# A nanobody on the loop and helices of a response regulator

The surface this nanobody covers is a loop rich in small and nonpolar residues, bordered by helices that present charged and aromatic side chains. It belongs to a two-component system response regulator from Stenotrophomonas.

Target sequence: MSTPIRVLLVEDQEDLRELLADVIQGAGAEVRTAETANAAMALLREGYRCDVLFSDIHMPGTLSGADLASYVQRTLPEATVILASGHPRFQLAPLPAGTLFLQKPFRLNQFMELIQPRA

Starting nanobody: QVQLQESGGGLVQAGGSLRLSCAASGYTFSTYGVGWYRQAPGKEREFVAAIMIGGSTNYADSVKGRFTISRDNAKNTVYLQMNSLKPEDTAVYYCAATRVFGPEGEYWGQGTQVTVSS

Predicted complex (target, then binder):
Amino acid sequence: MSTPIRVLLVEDQEDLRELLADVIQGAGAEVRTAETANAAMALLREGYRCDVLFSDIHMPGTLSGADLASYVQRTLPEATVILASGHPRFQLAPLPAGTLFLQKPFRLNQFMELIQPRA
Amino acid sequence: QVQLQESGGGLVQAGGSLRLSCAASGYTFSTYGVGWYRQAPGKEREFVAAIMIGGSTNYADSVKGRFTISRDNAKNTVYLQMNSLKPEDTAVYYCAATRVFGPEGEYWGQGTQVTVSS
Repeated sequence: MSTPIRVLLVEDQEDLRELLADVIQGAGAEVRTAETANAAMALLREGYRCDVLFSDIHMPGTLSGADLASYVQRTLPEATVILASGHPRFQLAPLPAGTLFLQKPFRLNQFMELIQPRA
Repeated sequence: QVQLQESGGGLVQAGGSLRLSCAASGYTFSTYGVGWYRQAPGKEREFVAAIMIGGSTNYADSVKGRFTISRDNAKNTVYLQMNSLKPEDTAVYYCAATRVFGPEGEYWGQGTQVTVSS
């Protein structure tokens, strides 16, 4: 029996956060949620380990999703990092190398394809 | 040790302006995301504005268009320019700094009172 994929989901909009958490759990993965990059960073510093980070780039707080991505890539190099934004990628500052990008709005199947890459 | 010192608070009439300053000592300021939070009596602390390590800014909806955050790395100081102040902006304003890497995650100032009279 394999260990479920652990997803850290960082999204400040409550409705979307709850929807995505339900979808992740329904697919058999574990999900931990945070409303801000600062809250997510606190979890990671306290020892939470994830296989996937999914985060908005811009949220209330002193850290961005790009900051989280940099931390996770350095401290959890096997983790998949996905950043989301309502702006198209060409309008953003360069993202940390190796991150995946998902433009809002997105379909749930696009989201799940990134969360559960094929083995 | 990292210390943050807020200044620039005070009493101002509605429609007026104030500029808050947050000066830092004991660290390289450019490696921190820096922001302002506020807390009114009987309410929870809320986010106001932040300037990220890379220079991008973020604002709470309630202050967009009225407040501007900026950073002067040479002076190790972050400013919050508050225009068109409203009585609802009355609160203690706290400066906070967070770094991505290092032993400490977050530093806070002691706060500065802003009072907006009608």

Every structure and binding outcome here comes from computation, and nothing has been measured. Residues are numbered sequentially along each chain, without an antibody numbering scheme.

At the start, the binder's framework F47 and CDR2 residues A50, M52 and N58 cover the target loop from M59 to L63. CDR3 reaches the helices, meeting target N38, R45, D67, Y71 and R74. Each round edits the template, the best design so far, and is compared with it.

## Around target T62 and R45

Round 1 makes T98R in CDR3, which is predicted to be severely damaging. The threonine hydrogen-bonds to target N38 and T62 and rests against L63, whereas the variant has no reliable docked structure. A long, charged arginine probably cannot fit where a short side chain sits so close to the target.

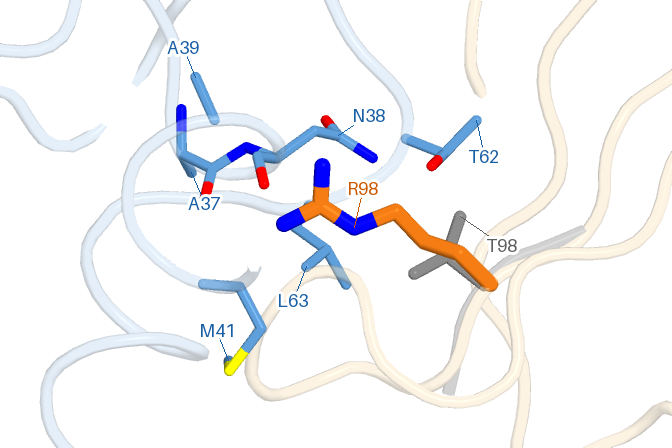
T98R overlaid on the template's pose near target N38, T62 and L63, with the old side chain gray, the new one orange and target residues blue. Throughout, dashed lines are the polar contacts of just the one model drawn; a bond that most other predictions lack is treated as absent in the text.

In round 2, V34Q in CDR1 is predicted to diminish binding sharply. The valine only grazes target T62, so lost contact hardly explains why the variant cannot be placed with confidence. This position usually faces the nanobody's core, where a polar glutamine may unsettle the fold.

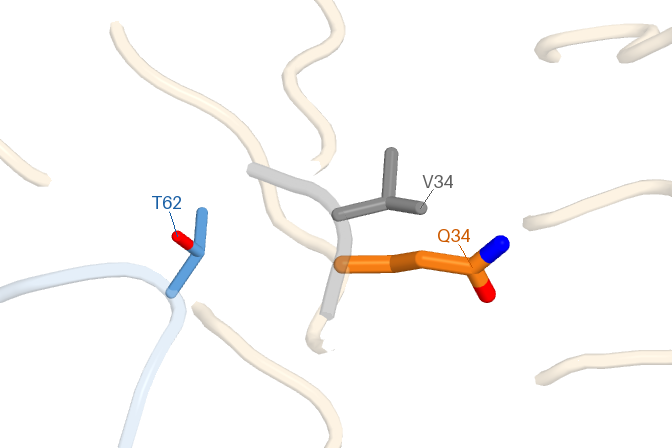
V34Q beside target T62.

Round 3 tries P103I in CDR3, and the prediction is again heavily damaging. The proline makes only glancing contact with target R45, yet no dependable complex forms without it. Its ring restricts the backbone and may hold CDR3 in shape.

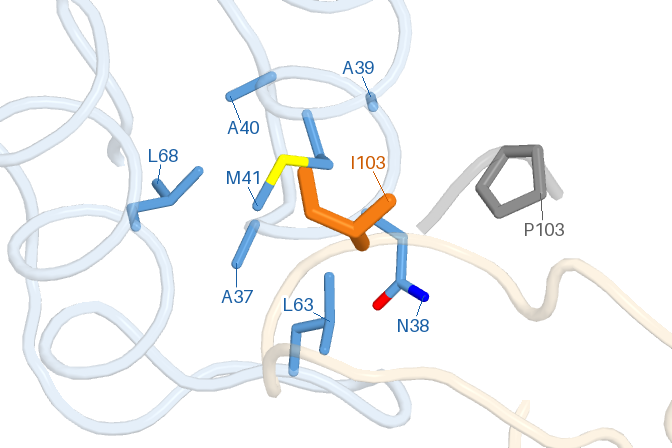
P103I on the template's pose, near target N38, M41 and L63.

## CDR3 and the helical face

Round 4 combines N58G+A96R+F101I, predicted to diminish binding greatly. In the template, binder N58 hydrogen-bonds to the backbone of target M59, A96 brushes T62, and F101 lies against Y71 and R74. The edits remove a polar anchor, add charged bulk and give up an aromatic ring. With no trustworthy pose, the blame cannot be divided.

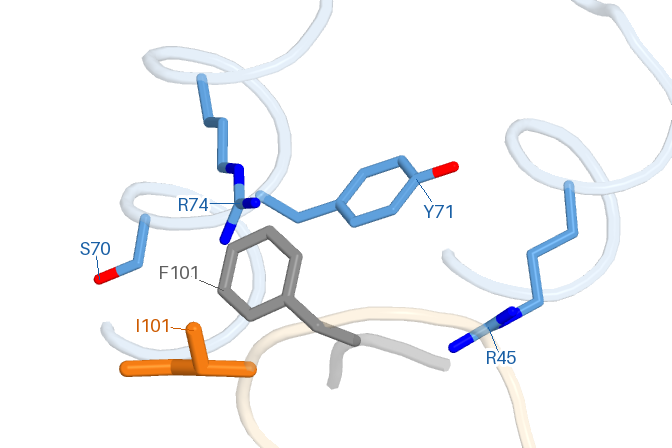
F101I on the template's pose, with target S70, Y71 and R74.

I53K+R99D+V100R, in round 5, is predicted to be very damaging. Binder I53 and R99 only skim target D67 and R45, respectively, but V100 nestles against D67 and Y71 while its backbone bonds to R45. An arginine there might crowd the helices, although the variant's placement is uncertain and no edit is isolated.

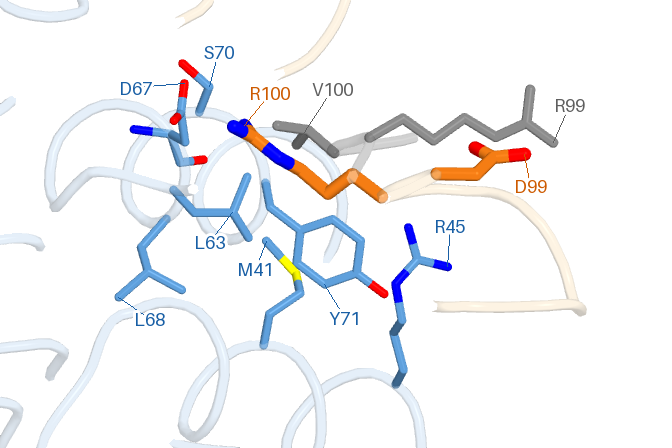
V100R and R99D on the template's pose, near target R45, D67 and Y71.

Round 6 brings V34T+P103E+E106L and a steep predicted fall in binding. The original residues lightly touch target T62, R45 and N38, respectively, and the variant finds no convincing pose. Positions 34 and 103 have each suffered from a single edit, so disturbed binder shape is a plausible cause.

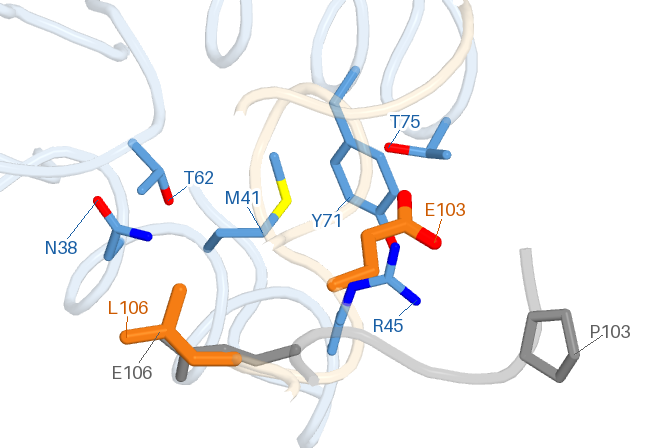
P103E and E106L on the template's pose, with target N38, R45 and T62.

For round 7, A96V+R99T+G105R is predicted to diminish binding. Binder V96 grazes target T62 as the alanine did, and T99 gains a backbone hydrogen bond to R45. However, the new R105 presses against target R45, bringing positive charges together. Binder T98 loses its bond to N38, and G102 its backbone bond to R45. Repulsion may contribute, though the edits are not tested separately.

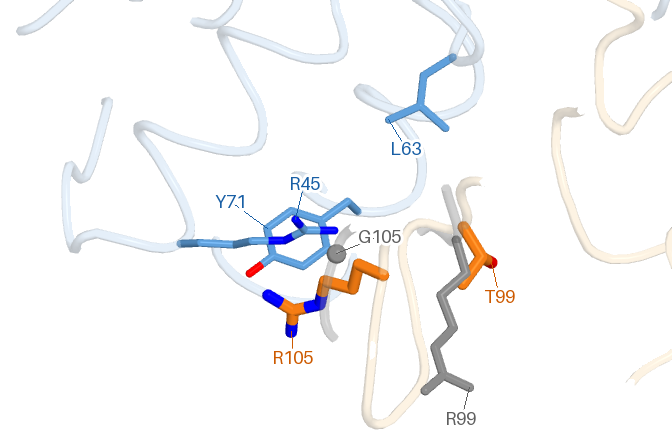
R99T and G105R with target R45, L63 and Y71.

## Along the target's central loop

Round 8 adds a methyl group to CDR1 with G35A, which is predicted to be damaging. The alanine meets target T62 more fully than glycine does, but binder A50 loses its contact with that residue. The bonds from T98 to target N38 and from G102 to R45 also disappear. Even this small addition seems to shift how the loop is seated.

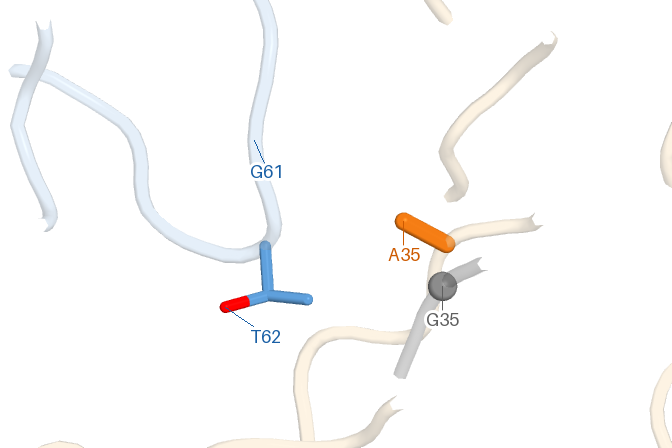
G35A beside target G61 and T62.

Round 9 tests T57N in CDR2, and it is predicted to boost binding. Neither side chain makes lasting contact with the target. Neighboring binder N58 gains a hydrogen bond to the backbone of target G61, while T98 loses its bond to N38. Any benefit is presumably indirect, perhaps through the conformation of CDR2. This variant becomes the template.

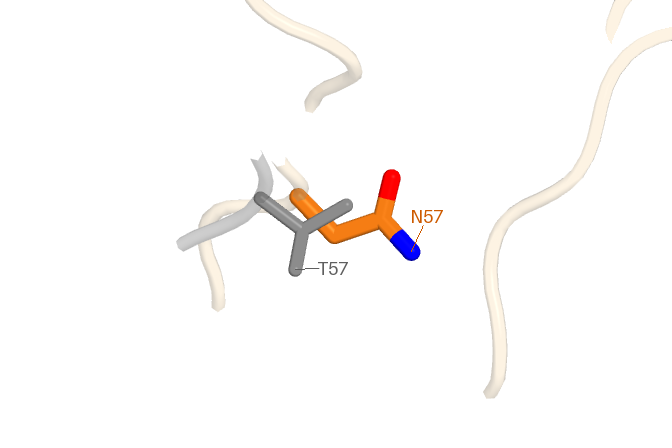
T57N, with no target residue close enough to draw.

Round 10 repeats T98R on the new template, where it is predicted to be severely damaging. Here the threonine bonds to target T62 and leans on L63, and arginine again leaves the docking unresolved. Since the bond to N38 is already absent, poor fit near the loop is the likelier explanation.

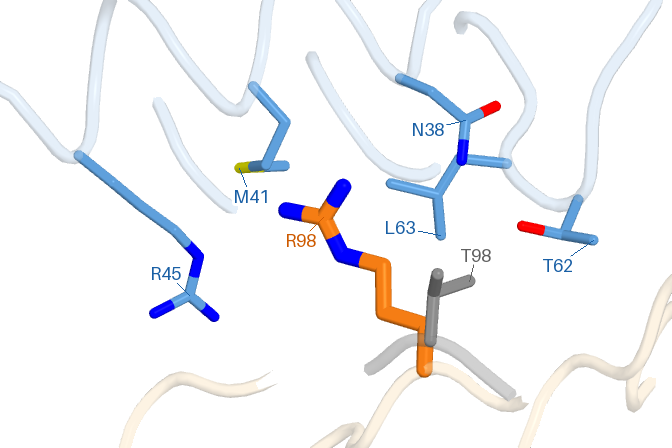
T98R on the template's pose, near target N38, T62 and L63.

In round 11, M52F+G54D+E106D is predicted to be advantageous. Binder F52 keeps the methionine's contacts with target T62, L63 and S64 and extends to H58. D54 comes just within reach of target A66 and A93, while position 106 has no stable contact before or after. Binder A50 loses contact with T62, and N58 its bond to G61. The broad aromatic ring may cover the loop better, but credit belongs to the set, and all three edits enter the template.

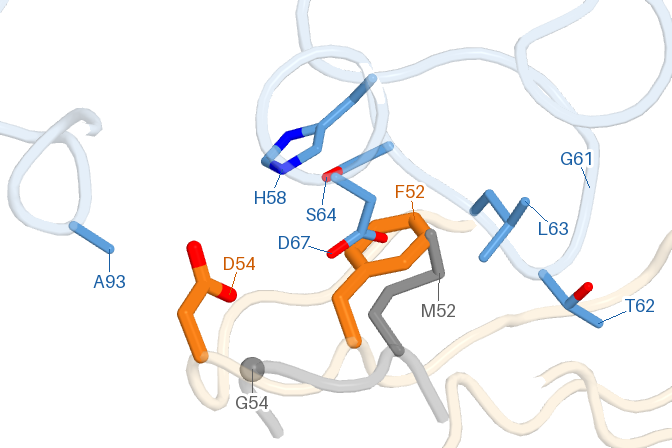
M52F and G54D with target H58, T62, L63, S64 and A93.

Round 12, G35P+T98K+G102K, is predicted to diminish binding drastically. The binder glycines at 35 and 102 lie just at the edge of target T62 and R45, and T98 holds T62 and L63. No credible complex remains. Lysine at 98 resembles the earlier arginine, though a rigid proline at 35 or a positive charge near R45 could also hurt.

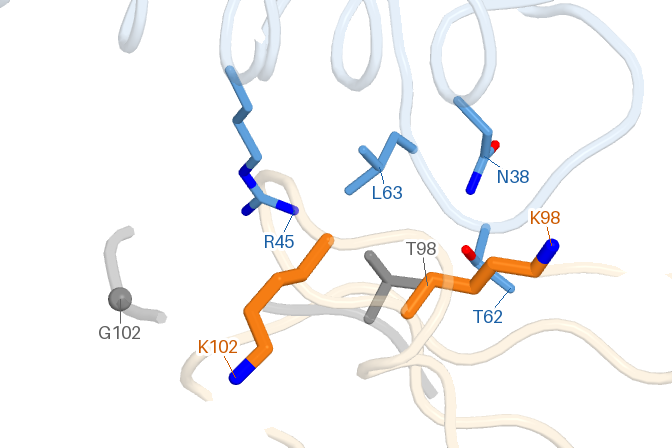
T98K and G102K on the template's pose, near target R45, T62 and L63.

## CDR1 and CDR2, from target H58 to D67

Round 13 makes N58A, with a strongly damaging predicted effect. The binder's asparagine lies against target H58 and hydrogen-bonds to the backbone of M59. Alanine cannot make that side-chain bond, and the variant cannot be docked reliably. This single edit suggests that the amide is an important anchor.

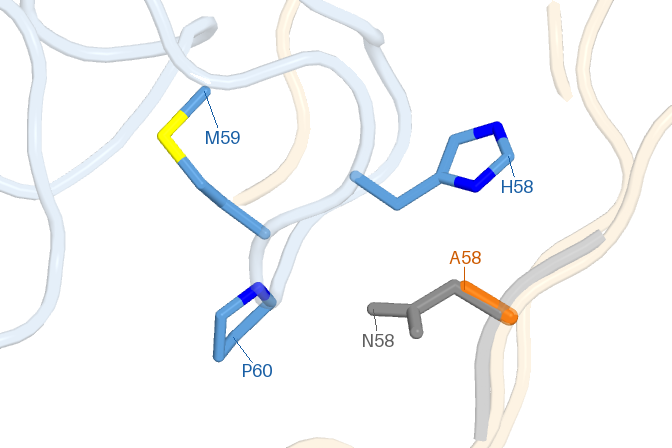
N58A on the template's pose, beside target H58, M59 and P60.

G33Y in CDR1, the edit of round 14, is predicted to diminish binding substantially. The glycine has only marginal contact with target T62, and tyrosine yields no well-defined complex. Its ring is probably too large for the space over the loop.

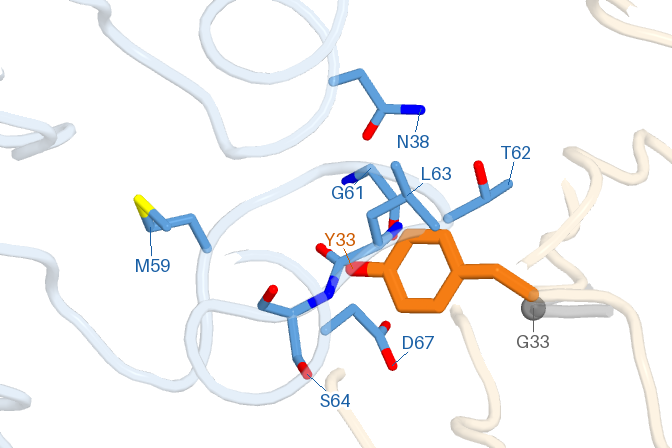
G33Y on the template's pose, near target T62, L63, S64 and D67.

Round 15 introduces I53E in CDR2, predicted to be highly damaging. The isoleucine sits at the fringe of target D67, and the variant has no secure placement. Glutamate might repel D67, but lysine here was also part of a poorly ranked set, so losing a nonpolar side chain that supports CDR2 is another possibility.

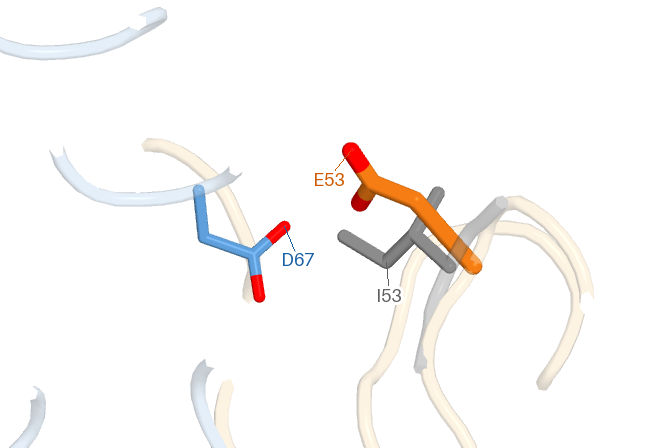
I53E on the template's pose, beside target D67.

Round 16 tries G33N, which is predicted to boost binding. Where glycine merely brushes target T62, asparagine hydrogen-bonds to the T62 backbone and to D67. Binder Y37 now contacts T62, D106 bonds to it, and T98 trades its hydrogen bond with it for close packing. A compact amide apparently fits where tyrosine does not and links loop to helix. The template takes on G33N.

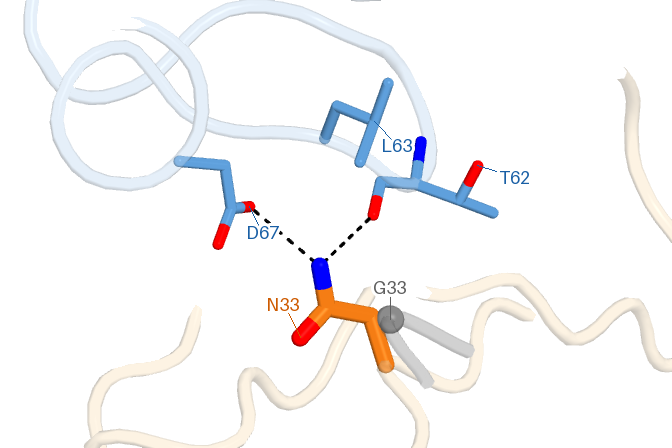
G33N with target T62, L63 and D67.

## Near target R45 and H58

In round 17, R99E in CDR3 is predicted to be tolerated, leaving binding about the same. The backbone bond from position 99 to target R45 fades to a light touch, and no salt bridge replaces it. Binder F101 gains contact with target S70, while V100 loses Y71. The charge here seems to matter little, and the template keeps R99.

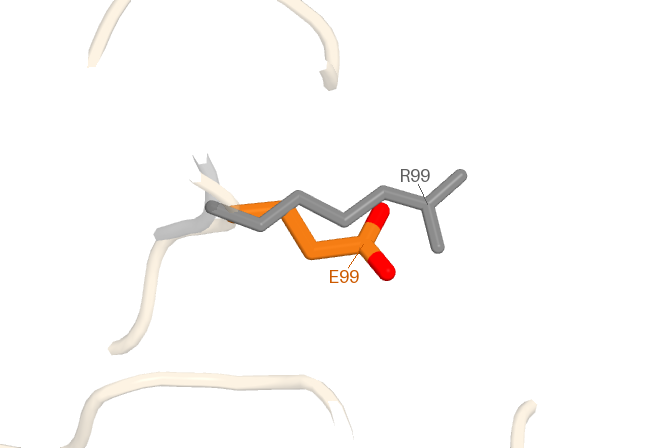
R99E, with no target residue near enough to be shown.

Round 18 joins S56T+N58R+F101M, predicted to be very damaging. Binder S56 hydrogen-bonds to target H58, N58 holds H58 and the M59 backbone, and F101 covers Y71 and R74. The variant's pose is too uncertain to read. Replacing N58 could be enough, given the alanine result, but the other edits may contribute.

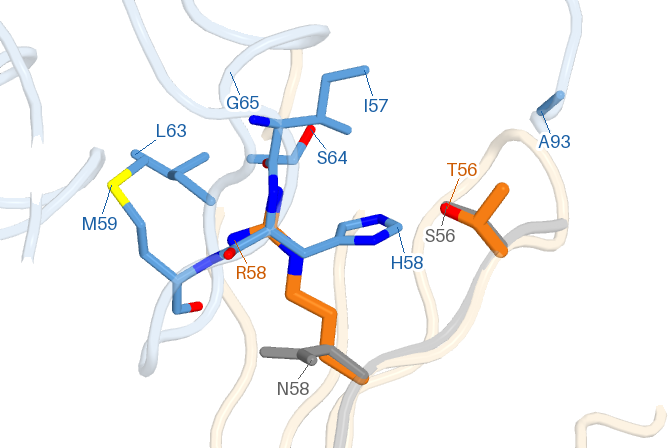
N58R and S56T on the template's pose, near target H58, M59 and S64.

## What this surface asks of a binder

The best design is the template from round 16, carrying G33N+M52F+G54D+T57N+E106D. It is predicted to bind far better than the starting nanobody, with a confidently modelled interface.

Final sequence: QVQLQESGGGLVQAGGSLRLSCAASGYTFSTYNVGWYRQAPGKEREFVAAIFIDGSNNYADSVKGRFTISRDNAKNTVYLQMNSLKPEDTAVYYCAATRVFGPEGDYWGQGTQVTVSS

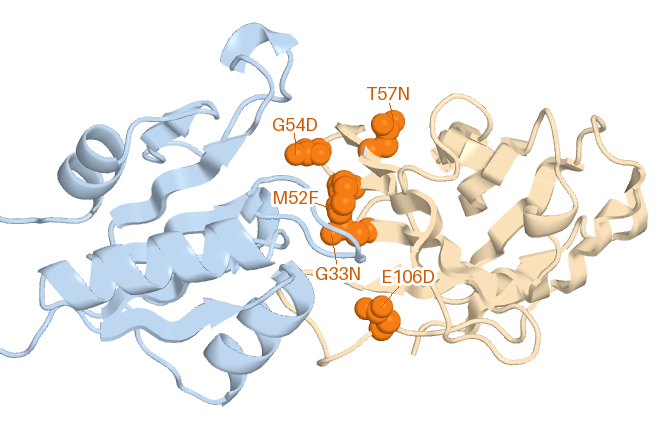
The whole final complex, with the target pale blue, the binder pale orange and side chains that differ from the start as orange spheres.

The predictions favor a close fit around target T62, which binder N33, Y37, F52, T98 and D106 surround. Compact amides suit positions 33 and 58, where they bond to the target loop's backbone, and N33 also reaches D67. Position 98 favors its short threonine over a long basic residue. Binder F47 covers target P60 and G61, S56 bonds to H58, and an aromatic ring at 52 spans the loop, although that edit is only tested in combination.

On the helices, the best model keeps nonpolar V100 and aromatic F101 against target Y71, neither of them edited alone. Target R45 is held by backbone bonds from binder positions 99 and 100 and by contact with E104.

The predictions argue against a large ring at binder position 33, added bulk at 35, glutamate at 53 and, more tentatively, positive charge beside target R45. They also favor keeping binder V34 and P103, whose slight contacts probably understate their role in shaping the nanobody.